Substitutions in a nanobody against a Lysobacter FCP1 homology domain-containing protein

The target is an FCP1 homology domain-containing protein from Lysobacter: MRIAFDIDGTLTPLGRGQFRSSSLPLPMRLVFREPLREGAVALMRELQADGHEVWIYTSSLRSKRYLYLWLLCAGIRLGGVVNATAHANALRGRPVGPSKYPPAFGIDLLVDDCAGVEAEGDRHGFRVVTVDPGDRYWASKVKAACRK

The starting binder is a nanobody, numbered sequentially along its chain: EVQLVESGGGVVQPGGSLRLSCAASGFTLSDYYMYWYRQAAGIERELIAYIKLAGNTSYVDSVKGRFTISRDNSENTMYLQMNSLRAEDTGLYYCARDPYPDPGSYSPYEENLHWGQGTLVTVSS

Here is the predicted structure of the unmutated complex.
Amino acid sequence: MRIAFDIDGTLTPLGRGQFRSSSLPLPMRLVFREPLREGAVALMRELQADGHEVWIYTSSLRSKRYLYLWLLCAGIRLGGVVNATAHANALRGRPVGPSKYPPAFGIDLLVDDCAGVEAEGDRHGFRVVTVDPGDRYWASKVKAACRK
Amino acid sequence: EVQLVESGGGVVQPGGSLRLSCAASGFTLSDYYMYWYRQAAGIERELIAYIKLAGNTSYVDSVKGRFTISRDNSENTMYLQMNSLRAEDTGLYYCARDPYPDPGSYSPYEENLHWGQGTLVTVSS
Repeated sequence: MRIAFDIDGTLTPLGRGQFRSSSLPLPMRLVFREPLREGAVALMRELQADGHEVWIYTSSLRSKRYLYLWLLCAGIRLGGVVNATAHANALRGRPVGPSKYPPAFGIDLLVDDCAGVEAEGDRHGFRVVTVDPGDRYWASKVKAACRK
Repeated sequence: EVQLVESGGGVVQPGGSLRLSCAASGFTLSDYYMYWYRQAAGIERELIAYIKLAGNTSYVDSVKGRFTISRDNSENTMYLQMNSLRAEDTGLYYCARDPYPDPGSYSPYEENLHWGQGTLVTVSS
């Protein structure tokens, strides 16, 4: 499957103590300052070992180049990236649409912290697994969703 | 100049409701991730809720289902509707803005946020 992860509140914390996370080692941390949620790299590697593609789907303006390099420095080669610009381009001609639309990018499962995105998935026909920032077992929840 | 002014705090009995406002000036509120934090006496500020650029919201478990973020872009104001208030909700409530329009590029942790002065919420019988 092609599995996409949100960034803010899912893979990187928006506030101190939201969830446990680790920064990249120096010198990479000087350029890629955002930490990654505990268990995220291990989960992504496991999904790739099982034959899944790992993507990023963010509503932020982070550049594709930054995201590819950030995750590469963490040991993950992304299959693709959707940022706010890519999302807007894919939904061109829709005055109002969902905040994310995985089907436009062949994404089979979206991992997101916002329950509203899962509700959009129910309405627009795409799968979302919602992972709460406080869920210590979020990686198991994602793996279970990948098994169908 | 970037300013955030919280209002709507007060004293309320357990089970009651309050609506907090965060009036923003000097920037367009919908261009930034916006946050609600609270601080009980003797404790560090804690993130309780946030609203992302596209309007998606998230909440910590202790307030989920009781608190709702919304925003009115025409008034450049963010709100926090607090229902079913409990004694442990007592504290100073702050709204905050990310330092940049793209929080992932330059947004380290909370020490670089733009903060309001806070509004006091007291839940007591």

Every structure here is computed, and every effect on binding is a prediction drawn from the modelled interface, not a measurement.

Binder P103, in CDR3, grazes target D8 and R62. Does P to Y at position 103 leave the nanobody holding its target more or less tightly? Neither; predicted binding is about equal. Y103 rests against target R62, apparently adding little, so the starting design remains the template, the best design so far.

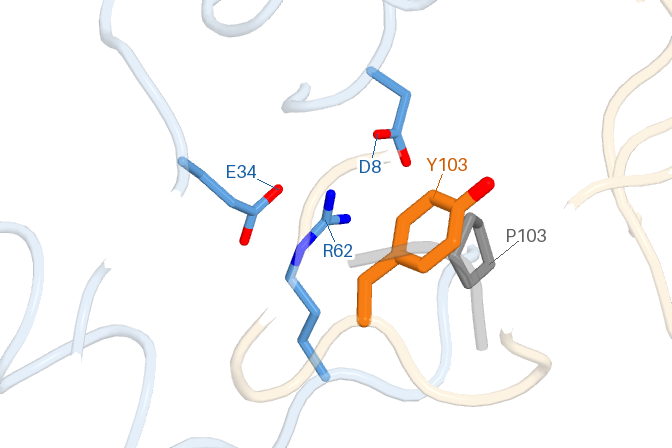
P to Y at position 103 near target D8, E34 and R62, with the old side chain gray, the new one orange and target residues blue. In every panel, a dashed line is a polar contact in that particular model; a bond that most other predictions lack is treated as absent in the text.

In the binder's CDR2, Y50 lies against target L14 and hydrogen bonds to Q18 and D113, while A54 and T57 skim target S99 and C114 respectively. If the template acquires Y to R at position 50, A to N at 54 and T to I at 57, which way does binding move? Downward, the prediction says. No reliable pose emerges. Losing the well-connected tyrosine is a plausible cause, though the substitutions cannot be separated.

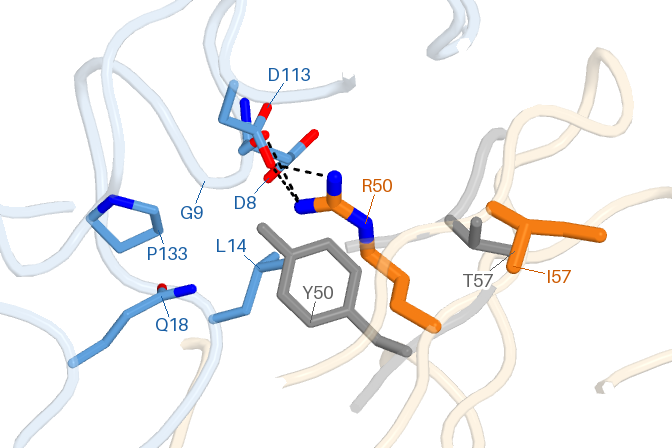
Y to R at position 50 and T to I at 57, near target L14, Q18 and D113.

Binder D102 leans on target L61. What verdict would you give D to E at position 102 together with Y to A at 50, which removes the ring beside target L14? Unfavourable; predicted binding goes down. The mutant's placement is uncertain, but alanine can supply neither tyrosine's broad surface nor its hydroxyl.

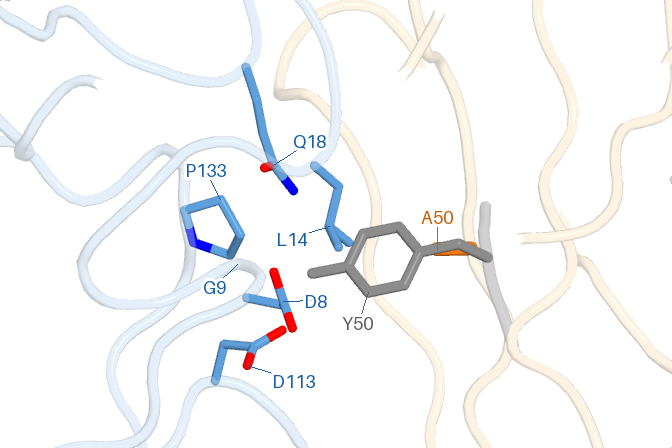
Y to A at position 50, near target L14, Q18 and D113.

Binder P103 and G104 both brush target R62, while Y50 meets target L14, Q18 and D113. Is binding better or worse with Y to L at position 50, P to N at 103 and G to D at 104? Worse, as modelled, with no dependable pose. Leucine's side chain cannot hydrogen bond, and replacing proline and glycine may also reshape CDR3.

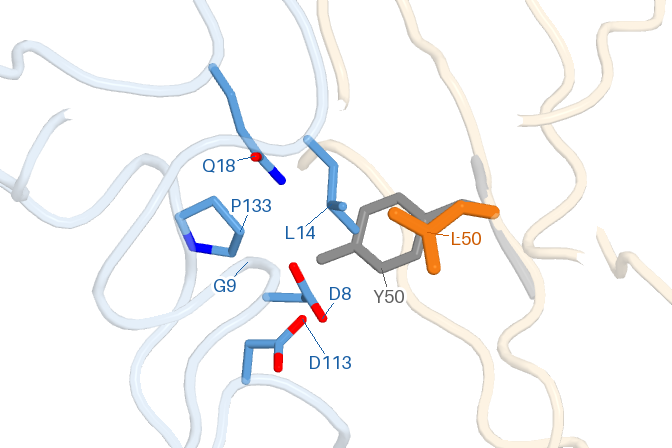
Y to L at position 50, laid onto the template's pose near target L14, Q18 and D113.

Binder S58 sits at the fringe of target D113, C114 and P133, and S105 has no lasting contact. With S to N at position 58 and S to G at 105, where would binding go? Upward, by prediction, and this mutant becomes the template. N58 hydrogen bonds to the backbone of target D113, and G105 grazes target R33, E34 and Y66. Binder P103 and Y109 settle against target R62 and R16 respectively, while Y50 loses its bond to target Q18. Asparagine's longer reach may help, as may glycine's flexibility.

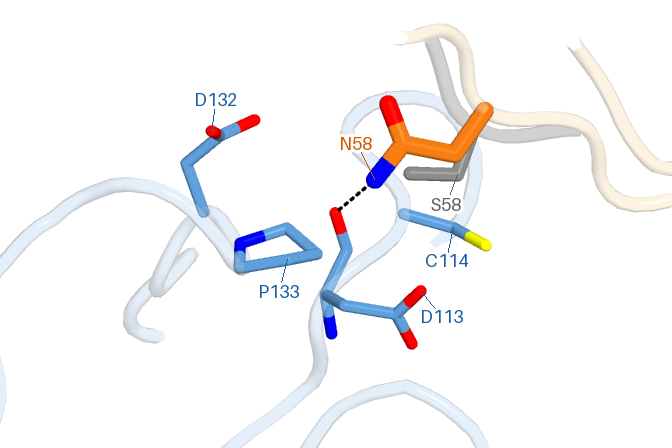
S to N at position 58, near target D113, C114, D132 and P133.

Binder Y50 now holds target L14 and D113, and G105 lies lightly against target R33, E34 and Y66. How would you judge Y to L at position 50 with G to M at 105? Very unfavourable; predicted binding falls sharply. No trustworthy pose shows why, but leucine lacks the hydroxyl for target D113, and methionine may crowd the loop.

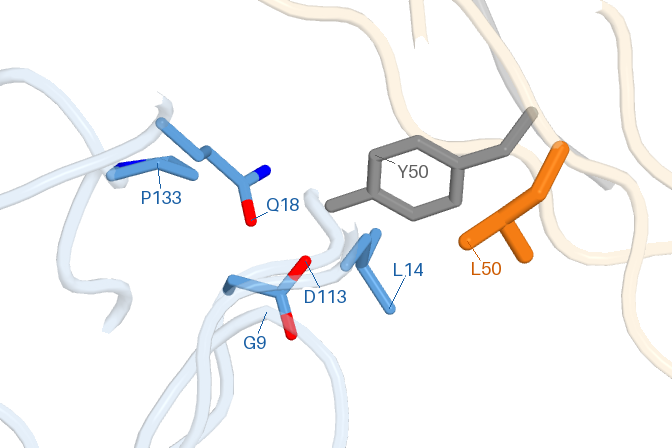
Y to L at position 50, near target G9, L14 and D113.

Binder P101 has no stable target contact, unlike Y50 beside target L14 and D113. With Y to H at position 50 and P to V at 101, does the mutant bind more or less tightly than the template? Far less tightly, in the prediction, and the pose is unresolved. Histidine's smaller ring may fail to span both partners, or the proline may be shaping CDR3.

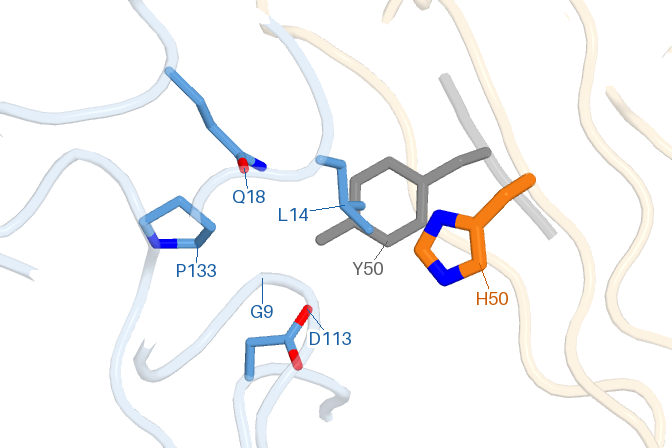
Y to H at position 50, near target L14, Q18 and D113.

Binder Y106 skims target E34, and P108 skims target P13 and L14. Suppose the template takes Y to F at position 106, P to A at 108 and, beside target L14 and D113, Y to I at 50: which way does binding move? Steeply downward, as computed, with no settled pose. Every mutant lacking Y50 fares poorly, which suggests that its ring and hydroxyl matter, although each carries other substitutions too.

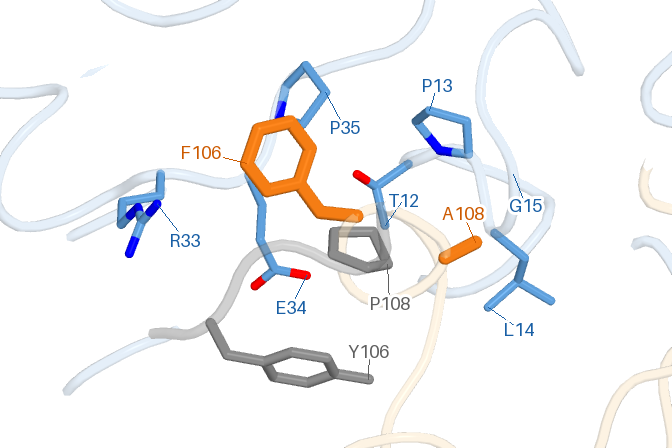
Y to F at position 106 and P to A at 108, laid onto the template's pose near target P13, L14 and E34.

Binder N56 hydrogen bonds to target S99 and rests on C114, while G105 grazes target R33, E34 and Y66. What is your verdict on N to D at position 56 with G to Y at 105? Strongly unfavourable; expected binding drops a long way. The complex cannot be placed reliably. Aspartate gives up a hydrogen bond donor and brings negative charge toward an acidic part of the target, though bulk at 105 could also be responsible.

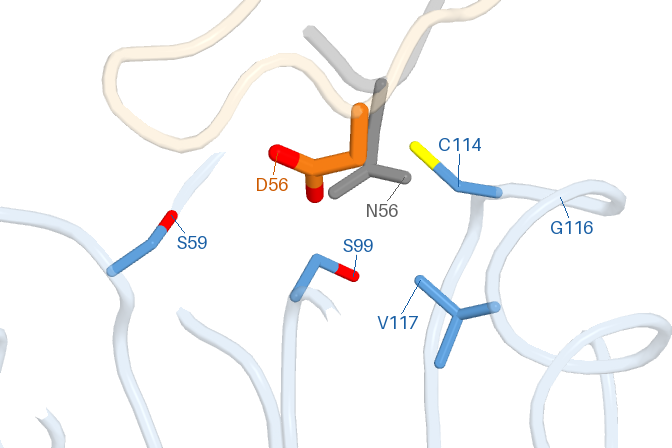
N to D at position 56, near target S99, C114 and V117.

Binder Y33, in CDR1, hydrogen bonds to target D8 and lies against D8 and L14. Binder K52 forms salt bridges with target D6 and D113 and bonds to the D8 backbone, while A54 brushes target S99. Is binding better or worse after Y to M at position 33, K to R at 52 and A to V at 54? Much worse, by prediction, with no credible pose. Arginine keeps the charge, but its broad tip may not fit where lysine does, and methionine lacks tyrosine's hydroxyl.

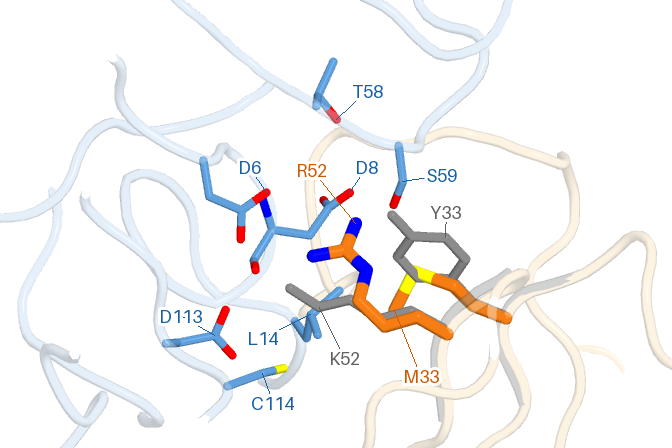
K to R at position 52 and Y to M at 33, laid onto the template's pose near target D6, D8, L14 and D113.

Binder L53 grazes target S59 and S60, Y33 meets target D8 and L14, and D102 meets target L61. Where would Y to P at position 33, L to I at 53 and D to E at 102 send binding? Far downward, as modelled. The pose is uncertain, and the substitutions cannot be separated. Proline is a plausible cause, since it removes the aromatic ring and constrains the backbone, whereas the other two are conservative.

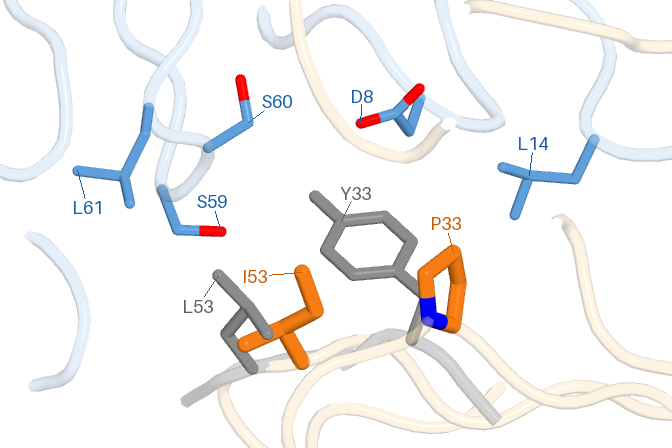
Y to P at position 33 and L to I at 53, near target D8, L14, S59 and S60.

How would you rate Y to T at position 33 alone, replacing the binder's ring beside target D8 and L14? Very unfavourable; predicted binding drops steeply, and no reliable pose remains. Here the effect belongs to a single position. Threonine has a hydroxyl but is probably too short to reach target D8 or cover L14.

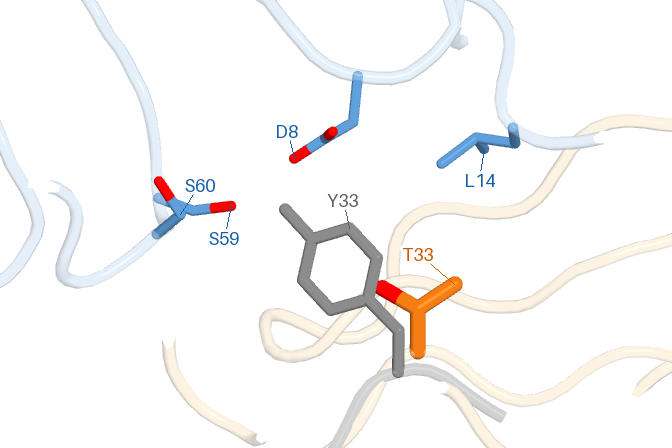
Y to T at position 33, near target D8, L14, S59 and S60.

Binder A54 makes only glancing contact with target S99. Does A to F at position 54 leave binding stronger or weaker? Stronger, the prediction says, and this mutant becomes the template. F54 lies against target S59, A84, H87 and S99, so the ring probably fills space that alanine leaves empty. Binder Y33 and Y50 also gain hydrogen bonds to target S59 and Q18 respectively, while D102 leaves target L61.

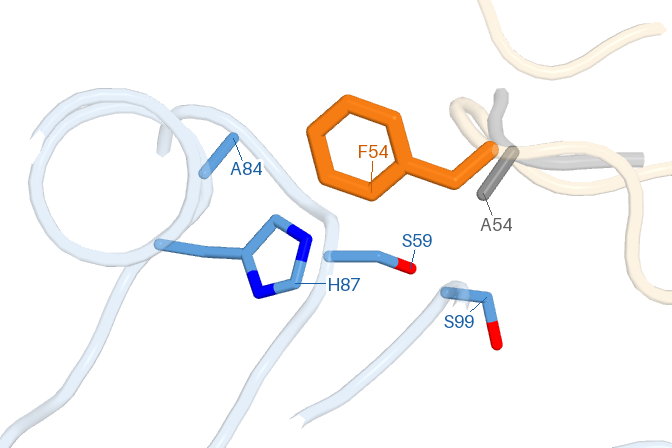
A to F at position 54, near target S59, A84, H87 and S99.

Binder Y33 now bonds to target D8 and S59 and contacts L14 and S60, F54 occupies its new patch, and Y100 has no persistent contact. If the template acquires Y to R at position 33, F to Y at 54 and Y to V at 100, which way does binding move? Downward, as computed. Binder R33 forms a salt bridge with target D8 but sits near the like charge of target R62. Y54 loses target A84, V100 stays unengaged, and binder Y50 and N58 each lose a hydrogen bond. Repulsion and lost contacts may outweigh the salt bridge.

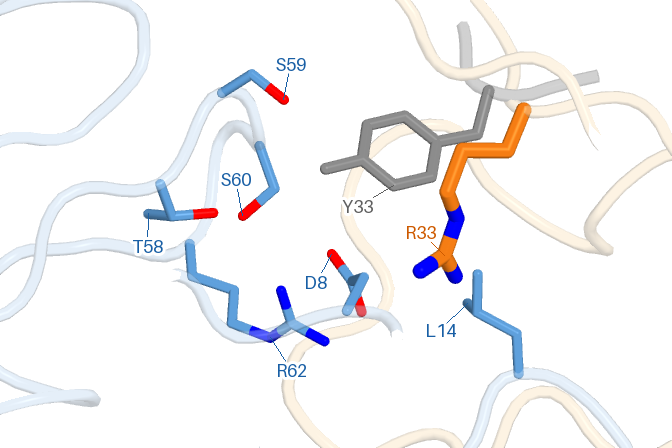
Y to R at position 33, near target D8, L14 and R62.

Binder N56 bonds to target S99 and contacts C114 and V117, P108 brushes target L14, and binder L113 has no stable contact. What verdict suits N to H at position 56, P to Y at 108 and L to R at 113? Favourable; predicted binding goes up, making this the template. H56 hydrogen bonds to target S99 and E120 and lies along C114 and the helical G116, V117 and E120. Y108 rests on target P13 and P35, and binder R113 bonds to the backbone of target L14. The pose shifts: binder N58 gains a bond to target D132, while Y33 and Y50 lose theirs to target S59 and Q18. Each new side chain adds contacts, so the benefit may be shared.

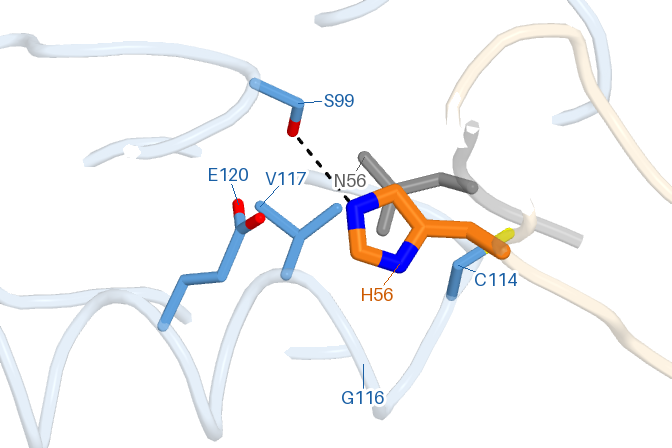
N to H at position 56, near target S99, C114, V117 and E120.

Binder Y35 presses against target L14. Is binding better or worse with Y to G at position 35? Worse, by prediction. G35 makes no lasting contact, the pose shifts, and binder D102 loses its hold on target L61. The ring probably helps enclose target L14 and steady the binder's orientation.

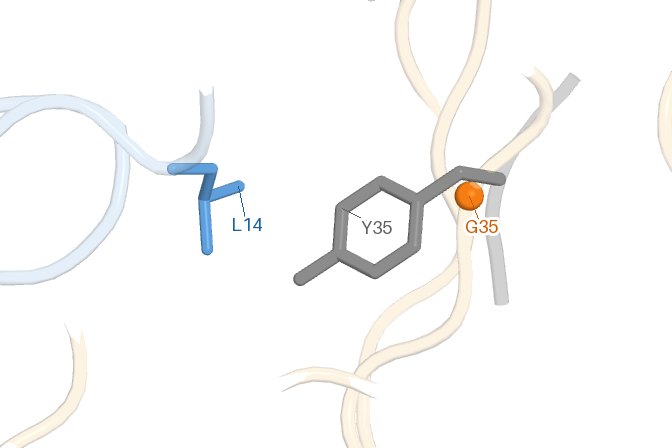
Y to G at position 35, near target L14.

Binder Y106 has no consistent target contact in this template. Given Y to D at position 106, where would binding move? Probably nowhere; the prediction stays flat, and the template is kept. D106 forms a salt bridge with target R33, and binder Y108 and Y109 gain contacts, while E110 loses its packing against target R16. The contacts do not clearly explain the tie, though a salt bridge may only just repay the cost of shedding water.

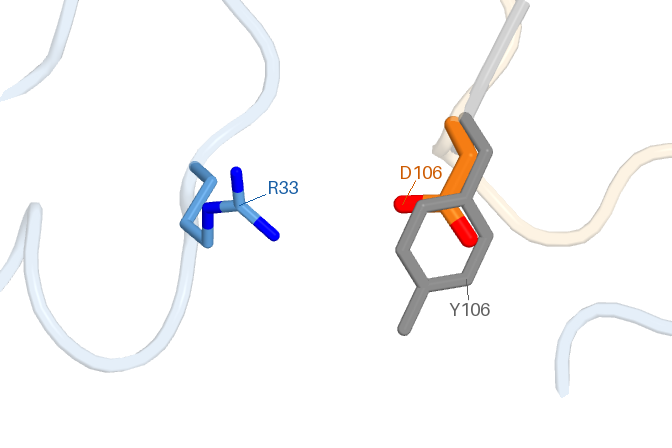
Y to D at position 106, near target R33.

The best design overall carries F54, H56, N58, G105, Y108 and R113, has a confidently modelled interface, and is predicted to bind far better than the start: EVQLVESGGGVVQPGGSLRLSCAASGFTLSDYYMYWYRQAAGIERELIAYIKLFGHTNYVDSVKGRFTISRDNSENTMYLQMNSLRAEDTGLYYCARDPYPDPGGYSYYEENRHWGQGTLVTVSS

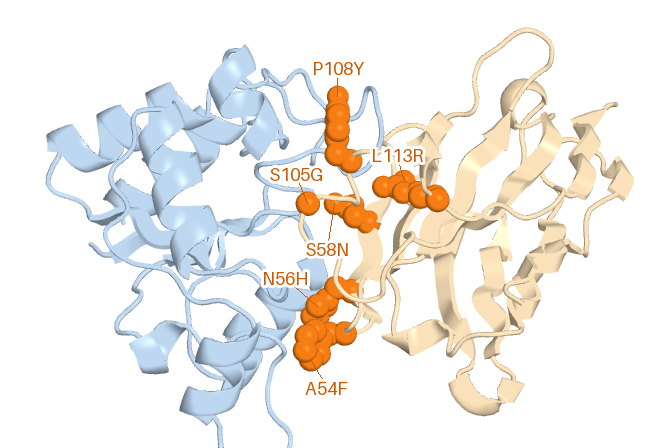
The final complex, with the target pale blue, the binder pale orange and side chains that differ from the start as orange spheres.

The predictions favour a binder that surrounds target L14 with tyrosines at positions 33, 35 and 50, with Y33 also meeting target D8 and Y50 bonding to target D113. Single substitutions support Y33 and Y35, while the case for Y50 rests on combined ones. Binder K52 pairs with target D6 and D113, and the untested K64 and E111 pair with target D132 and R16 respectively.

Around this core, the predictions favour phenylalanine at binder position 54 and, as parts of combined changes, hydrogen-bonding H56 and N58, small G105, aromatic Y108 and the long donor R113. They argue against replacing the core tyrosines and, less certainly, against arginine at 52, negative charge at 56 or bulk at 105. Extra contacts from tyrosine at 103 or aspartate at 106 bring no predicted gain.